# Mutational analysis of a minibinder against a MerR-family regulator

The target was a MerR-family transcriptional regulator from *Corynebacterium durum*.

Target sequence: MDNQELLIGQLASATGVSVRSLRHYEKCGLITSTRMSNGYRCFSPTTINTVTRITMLLDAGFSLRAAAIILPCFELDDEGSVRVGMCPDVAREVRASLRDISRQAKKLKARREAIIKLAESGVGESLD

Starting binder sequence: PSYKEIFEDFRDEAYELIEMTIEAIHNNGGKVTKSDRALLQVLFVILVSLADHPLMDRAAIMAKIKELRDKLAEVVN

Folding the sequences together gives this model.
């Protein structure tokens, strides 16, 4: 009985992700539901792992679109190993995401340095 | 660019971003934010996945991962 299907509200509770976000993930094809005999949408318990990985990718700074491309690369097999090898097309899309994250990190670093300089001068305000 | 160049560029960009993140943690007194933790976890998984690719030098990538993890451990309290 550990493999019982989850309603969307149960999935939301288990993952800490809103029902609205979960419906969006389903619309984007990141998670998949089936219909119960009563017509309700339900999800496999393994969907908890998928939603958790989506959350980790978003926390890392990936867009949801980039997460959709990357997610298959980070699926774990039953032994905990990454299962998906990278083809050149996936590697190119992941690289584009890494460049974007790196650019944002450089912007944040530059902003932080400017703020520190202002604090040291007593102005206390970023000109950017 | 060749397939190998695509993977090597990808590898090098992941290395660079890890190094930048380690420096940011160091400059933050060794404190690791939730976002930095998530990013590092993802980047190391990416590098391990890349190391398994036939075009890549697994031993070299795994050695670099160890070096980066050692650097991270030095700056995190």
């Amino acid at each position: 009985m550990d493999n019982q299907e989850l309603l969307i509200g149960q999935l939301a509770s288990a993952t800490g992700v809103s029902v609205r976000s979960l419906r969006h993930y389903e619309k984007c094809g990141l998670i998949t539901s089936t219909r119960m005999s009563n017509g309700y949408r339900c999800f496999s318990p393994t969907t908890i792992n998928t939603v958790t990985r989506i959350t980790m990718l978003l926390d890392a700074g990936f867009s949801l679109r980039a997460a959709a491309i990357i997610l298959p690369c980070f699926e774990l097999d039953d032994e905990g190993s990454v299962r998906v090898g990278m083809c050149p097309d996936v590697a190119r899309e992941v690289r584009a995401s890494l460049r974007d994250i790196s650019r944002q990190a450089k912007k944040l670093k530059a902003r932080r340095e400017a703020i520190i300089k202002l604090a040291e001068s007593g102005v206390g305000e970023s000109l950017d | 660019p060749s397939y190998k160049e695509i993977f090597e560029d990808f590898r090098d960009e992941a290395y660079e971003l890890i190094e930048m993140t380690i420096e940011a943690i160091h400059n933050n007194g060794g404190k690791v934010t939730k976002s930095d933790r998530a990013l590092l976890q993802v980047l190391f998984v990416i590098l391990v996945s890349l190391a398994d690719h036939p075009l890549m030098d697994r031993a070299a990538i795994m050695a670099k991962i160890k070096e980066l993890r050692d650097k991270l451990a030095e700056v995190v309290n």

All structures and outcomes below were predicted by a structural model, and none was verified by experiment.

## Round 1: A24D

The binder mutation A24D was predicted to impair binding. A24, in helix 1, had no steady contact with the target, and the aspartate variant could not be placed reliably, so contacts did not explain the loss. The starting design remained the incumbent.

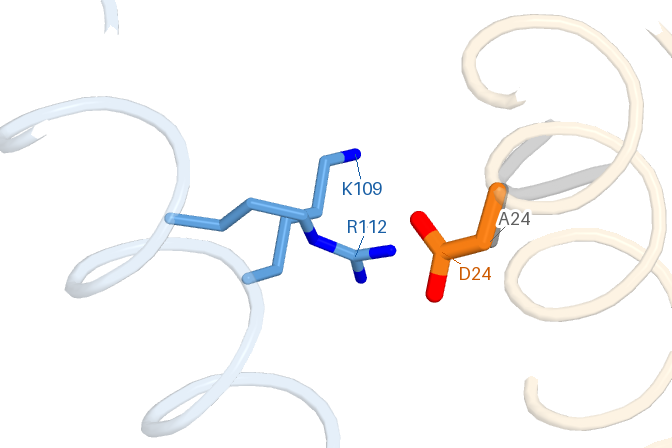
A24D near target K109 and R112, with the old side chain in gray, the new one in orange and target residues in blue. Each close-up shows one of several predicted models, with close polar atoms joined by dashes; only those that persist from model to model count as bonds in the text.

## Round 2: L17I/L43Q

L17I/L43Q underperformed the incumbent in silico and was dropped. Binder L17 had rested against target I101 and S102, and binder L43 against target L98. The variant's binding mode was uncertain. Either a β-branched side chain at 17 or a polar amide at 43 may have disturbed this largely hydrophobic packing.

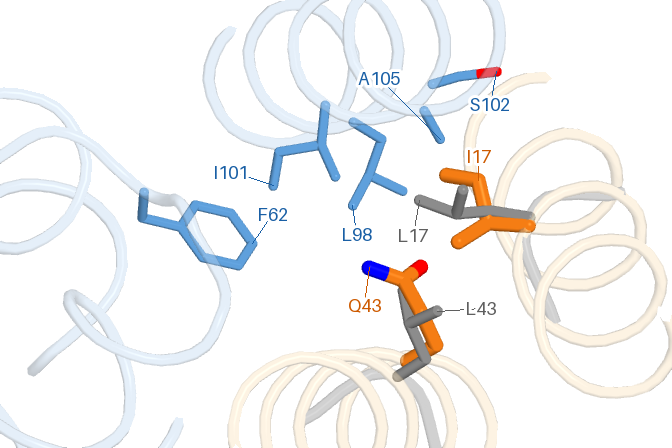
L17I/L43Q superimposed on the incumbent's pose, with target L98, I101 and S102.

## Round 3: N27Q

With N27Q, predicted binding was essentially unchanged, and the incumbent was kept. Both residues made a backbone hydrogen bond to target R112, an interaction that plausibly depended little on side-chain length.

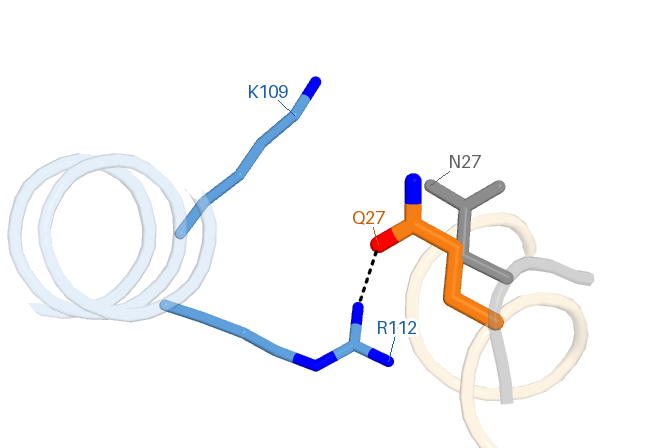
N27Q beside target K109 and R112.

## Round 4: I6D/M20V/A38M

I6D/M20V/A38M was expected to be a weaker binder and was not retained. In the incumbent, I6 had grazed target R92 and R95, M20 had lain against target A105 and K106, and A38 against target D59 and A60. No dependable complex emerged for the variant. Lost reach at 20 and crowding at 38 were both possible, but the three mutations were not separated.

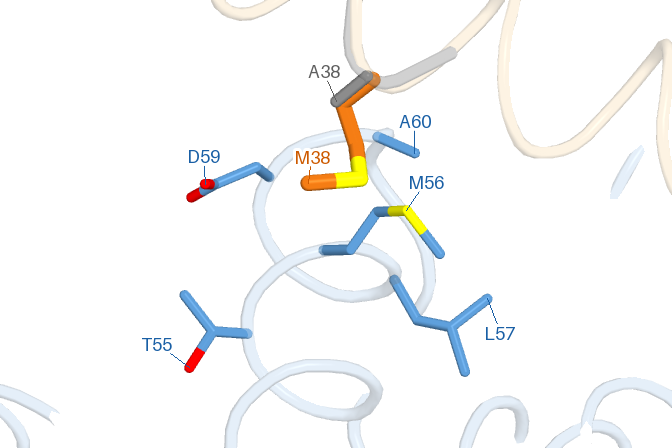
A38M overlaid on the incumbent's pose, near target M56, D59 and A60.

## Round 5: A14R/L17Y/V42I

A14R/L17Y/V42I reduced predicted binding, leaving the incumbent in place. Binder A14 had lightly touched target L98, binder L17 had met target I101 and S102, and binder V42 had nestled among target M56, L57, A60 and F62. All three replacements were larger and may have overfilled the interface, although their contacts could not be established.

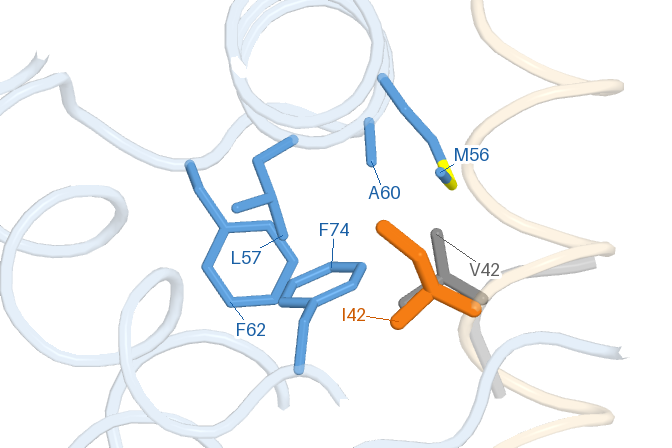
V42I among target M56, L57, A60, F62 and F74.

## Round 6: K34M

The modelled interface deteriorated with K34M, which was discarded. Binder K34 had formed a salt bridge with target D59. The variant had no well-defined placement, but methionine offers similar length without the charge, so the loss of this ion pair was a likely cause.

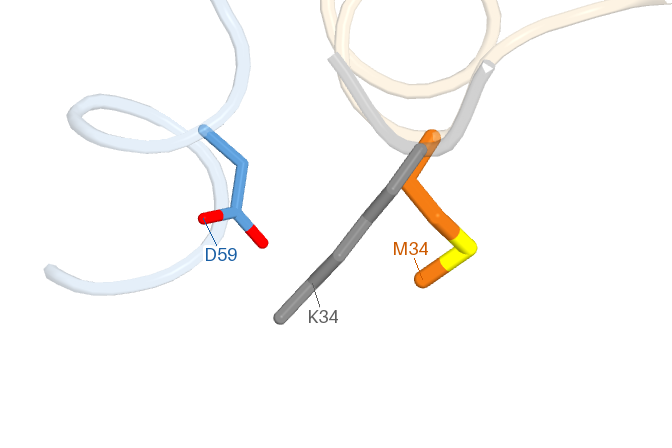
K34M beside target D59.

## Round 7: F10Y/L17R

F10Y/L17R was predicted to impair binding and was set aside. Binder F10 had contacted target M86, V94, R95 and L98, while binder L17 had covered target I101 and S102. Burying a hydroxyl or a charge on this mostly nonpolar surface could be costly, though the variant's geometry was too uncertain to tell.

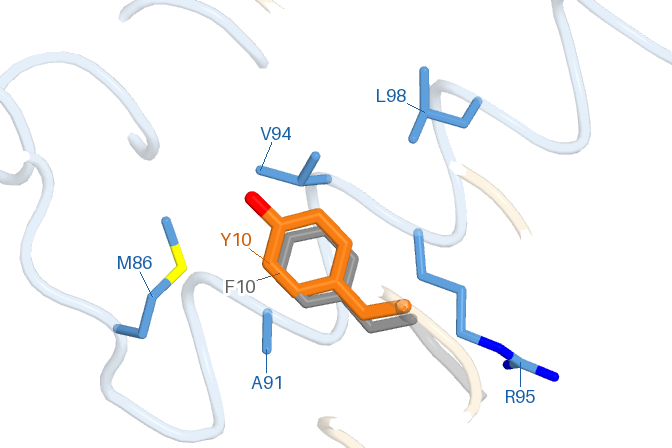
F10Y with target M86, V94, R95 and L98.

## Round 8: Y3F/N28W/H53M

Y3F/N28W/H53M underperformed in silico, and the incumbent stood. Binder Y3 had leaned on target P88, whereas binder N28 and H53 had only brushed target R112 and M86, respectively. Without a trustworthy model of the new complex, these sparse contacts left the loss unexplained.

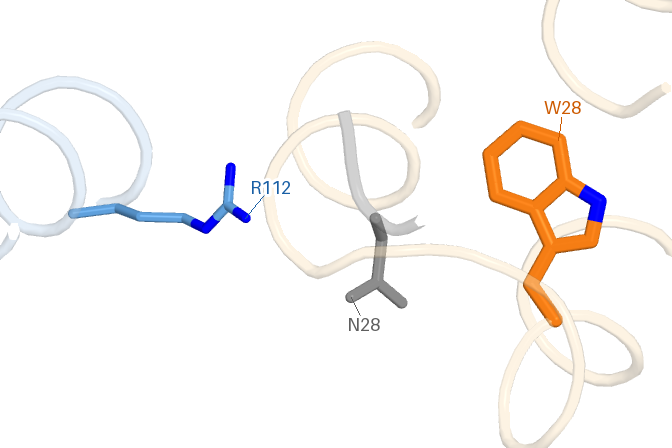
N28W superimposed on the incumbent's pose, beside target R112.

## Round 9: Y3I

Y3I left predicted binding about the same and was not adopted. Isoleucine gave up the tyrosine's contact with target P88 and found no steady substitute, suggesting that this contact contributed little in the starting design.

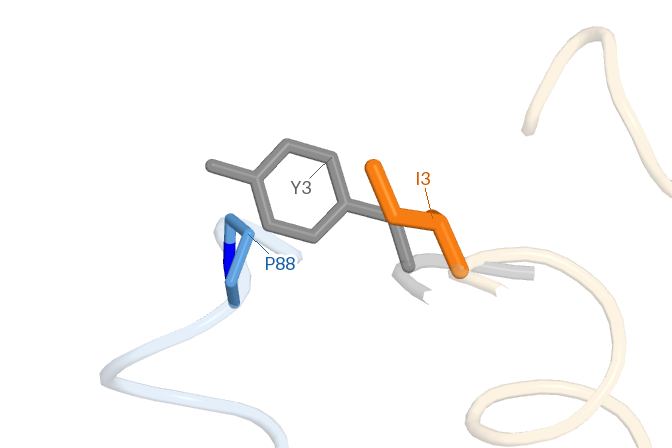
Y3I near target P88.

## Round 10: F10V/E23D/V42S

F10V/E23D/V42S was predicted to improve binding greatly and became the incumbent. Binder V10 kept the contacts with target V94 and R95, gave up target M86 and L98, and added target A91. Nearby, binder I6 now packed against target A91, R92 and R95.

The other mutations both cost contacts: D23 lost the salt bridge to target K109, and S42 only skimmed the hydrophobic patch that valine had occupied. A smaller residue at 10 may therefore have let helix 1 settle closer to the target, although F10V was never tested alone.

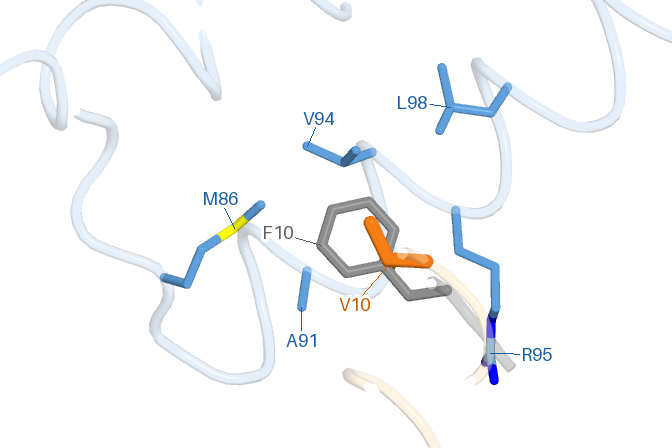
F10V with target M86, A91, V94, R95 and L98.

## Round 11: I6V/D9E/L39Q

Predicted binding was reduced by I6V/D9E/L39Q, and the incumbent was kept. Binder V6 and E9 preserved their predecessors' partners. Q39 still touched target A60 and hydrogen-bonded to its backbone, but lost target I101. Although binder M20 gained target A105, binder V10 and L17 lost target V94 and L98, respectively. The new contacts apparently did not repay the lost hydrophobic packing.

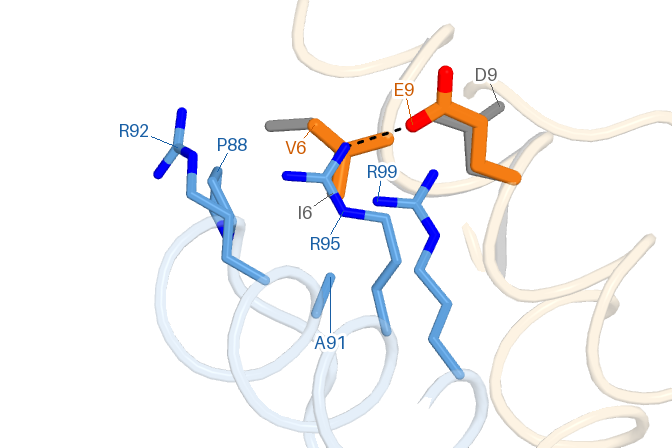
I6V/D9E near target A91, R92, R95 and R99.

## Round 12: V10K/L17H/H53W

V10K/L17H/H53W was expected to be a far weaker binder and was rejected. The incumbent's V10 had engaged target A91, V94 and R95, and its L17 target L98, I101 and S102, while its H53 scarcely reached target M86. The variant's orientation was unresolved. Polar residues at 10 and 17 probably suited this surface poorly, particularly a lysine near target R95.

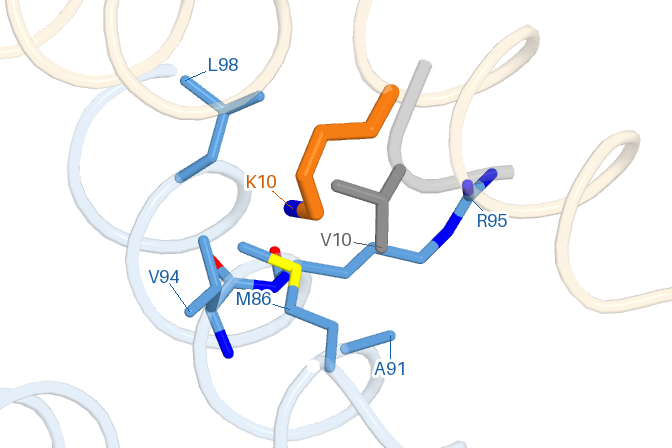
V10K facing target A91, V94, R95 and L98.

## Round 13: E16Q/D52L

With E16Q/D52L, the modelled interface deteriorated sharply, and neither mutation was kept. Binder E16 had formed a salt bridge with target K106, and binder D52 had lain just within reach of target R83. Removing two acids near basic target residues may have eroded charge complementarity, but no reliable complex was available to show this.

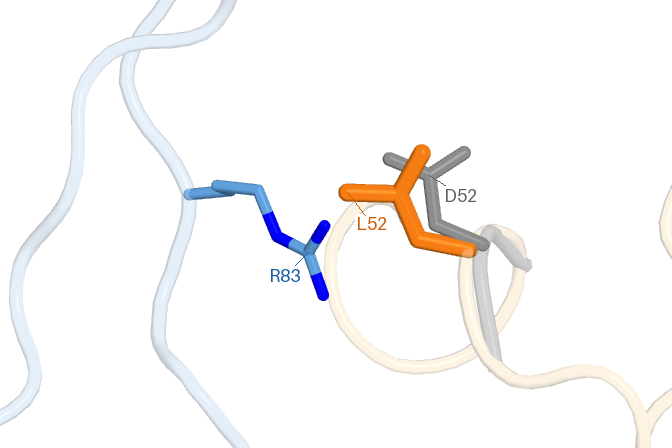
D52L overlaid on the incumbent's pose, beside target R83.

## Round 14: D9E/A14M

D9E/A14M underperformed by a wide margin in silico and was dropped. Binder D9 had paired with target R95 and R99, and binder A14 had made marginal contact with target L98. The new contacts were indeterminate. Because E9 had preserved both salt bridges in round 11, suspicion fell more on the bulk of M14.

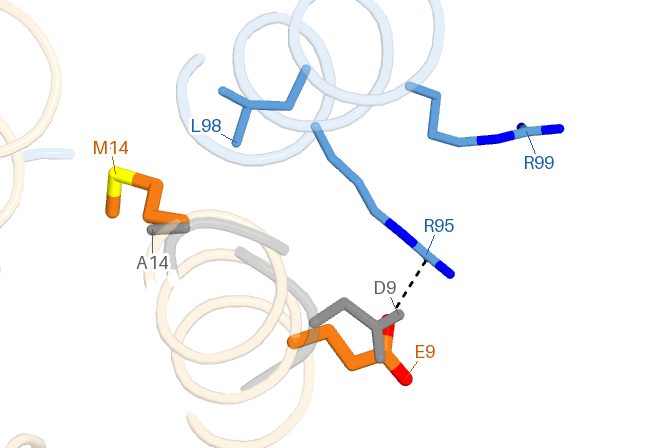
D9E/A14M with target R95, L98 and R99.

## Round 15: A14F

A14F alone was predicted to impair binding severely, so the incumbent stayed. Alanine's light touch on target L98 gave way to a complex with no settled arrangement. Arginine, methionine and phenylalanine at 14 had all appeared in losing variants, consistent with room for only a small side chain.

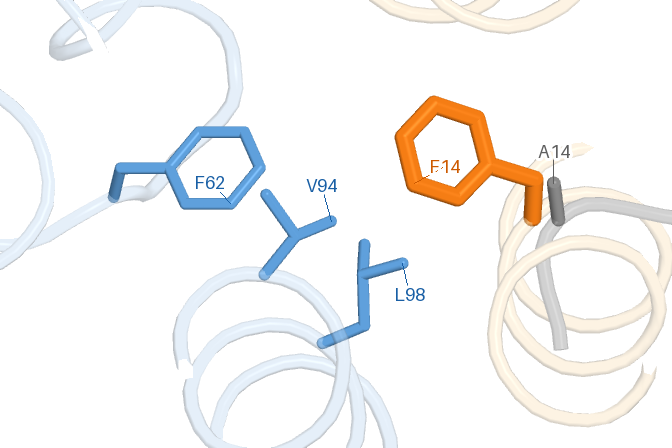
A14F near target F62, V94 and L98.

## Round 16: Y3Q/E16D/L17M

Y3Q/E16D/L17M reduced predicted binding and was not carried forward. Binder Q3 still met target P88, and binder M17 retained target L98, I101 and S102. The shorter D16, however, lost the salt bridge to target K106. As in round 13, this pointed toward a role for glutamate at 16 without isolating it.

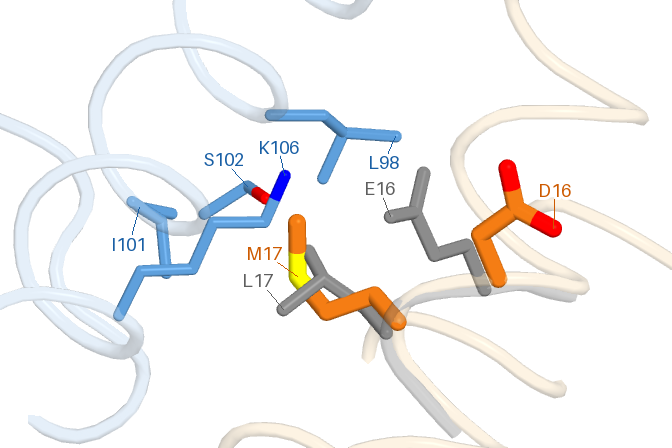
E16D/L17M with target L98, I101, S102 and K106.

## Round 17: S42V/V48Q

S42V/V48Q outperformed the incumbent in silico and replaced it. Restoring valine at 42 turned serine's glancing contacts into packing against target M56, L57, A60 and F62. Binder Q48 lay against target R83, whereas V48 had lacked a steady partner. Either mutation could have helped, and the result suggested that serine had not been needed for the gain in round 10.

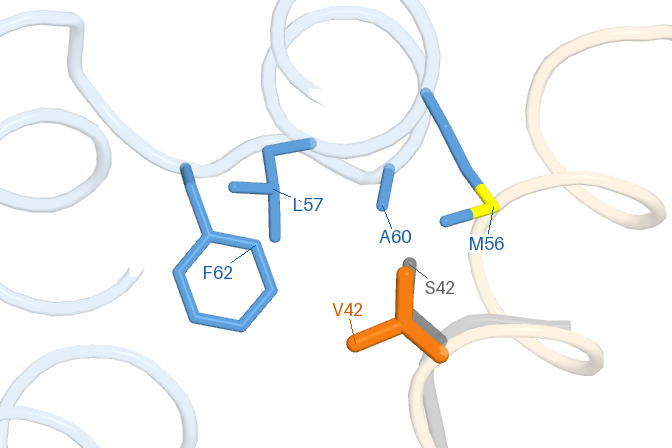
S42V among target M56, L57, A60 and F62.

## Round 18: V45G

The modelled interface improved with V45G, which was carried forward. Valine had pressed against target V82 and R83, whereas glycine hardly touched that strand. Binder Q41 gained a hydrogen bond to the backbone of target G80, binder V42 exchanged target L57 for F74, and binder I46 exchanged target V94 for V84. Binder V10 lost target A91.

Glycine usually destabilizes a helix, but here removing the side chain seemed to let helix 2 sit more favorably against the target's strands.

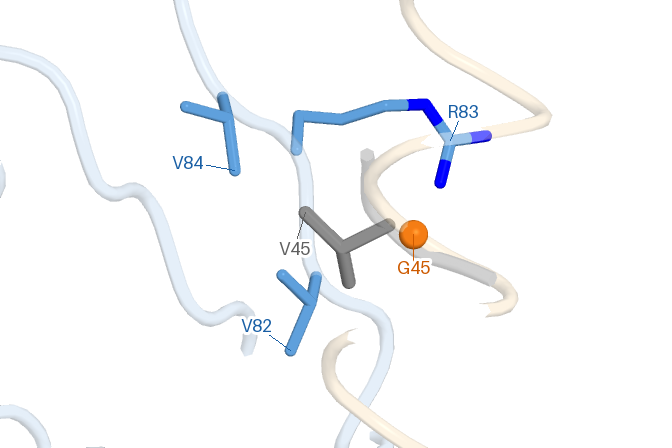
V45G beside target V82, R83 and V84.

## Round 19: L39I

Predicted binding was effectively unchanged by L39I, and leucine was retained. Isoleucine kept the contact with target A60 but lost target I101, so that contact alone appeared dispensable when the side chain stayed hydrophobic.

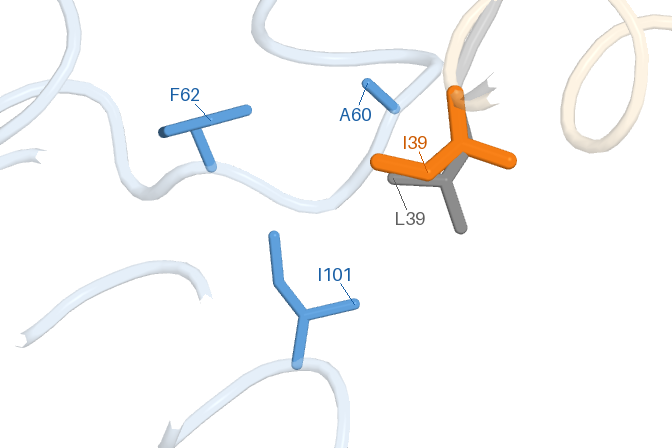
L39I near target A60, F62 and I101.

## The final design and the target's preferences

The best design was the incumbent from round 18. It differed from the start by F10V/E23D/V45G/V48Q, had a confidently modelled interface, and was expected to be a far stronger binder.

Final binder sequence: PSYKEIFEDVRDEAYELIEMTIDAIHNNGGKVTKSDRALLQVLFGILQSLADHPLMDRAAIMAKIKELRDKLAEVVN

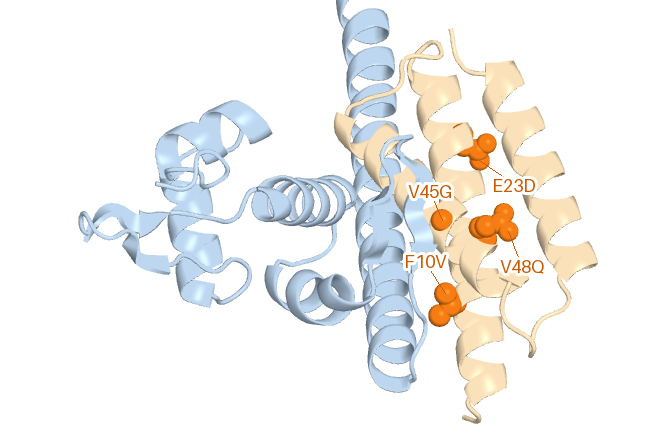
The final complex, with the target in pale blue, the binder in pale orange and the side chains that differ from the start as orange spheres.

On binder helix 1, the predictions favored a nonpolar stripe of I6, V10, L17 and M20 along the target helix from A91 to K106, with a compact residue at 10 and alanine at 14. Acids flanked this stripe: D9 paired with target R95 and R99, E13 with target R99, and E16 with target K106.

On helix 2, they favored lysine at 34 opposite target D59, an aliphatic residue at 39 against target A60, and glycine at 45 beside the target's strands. The best design also set V42 against target M56, F62 and F74, I46 against target V84 and Q48 against target R83, while its S35, Q41 and S49 hydrogen-bonded to the target backbone. Binder positions 3 and 27 tolerated the single mutations tried.

The predictions disfavored bulk at binder position 14, aspartate at 24 and loss of the charge at 34. On the weaker evidence of combined mutations, they also argued against shortening or neutralizing E16, and against polar or charged side chains at 10, 17, 39 and 43.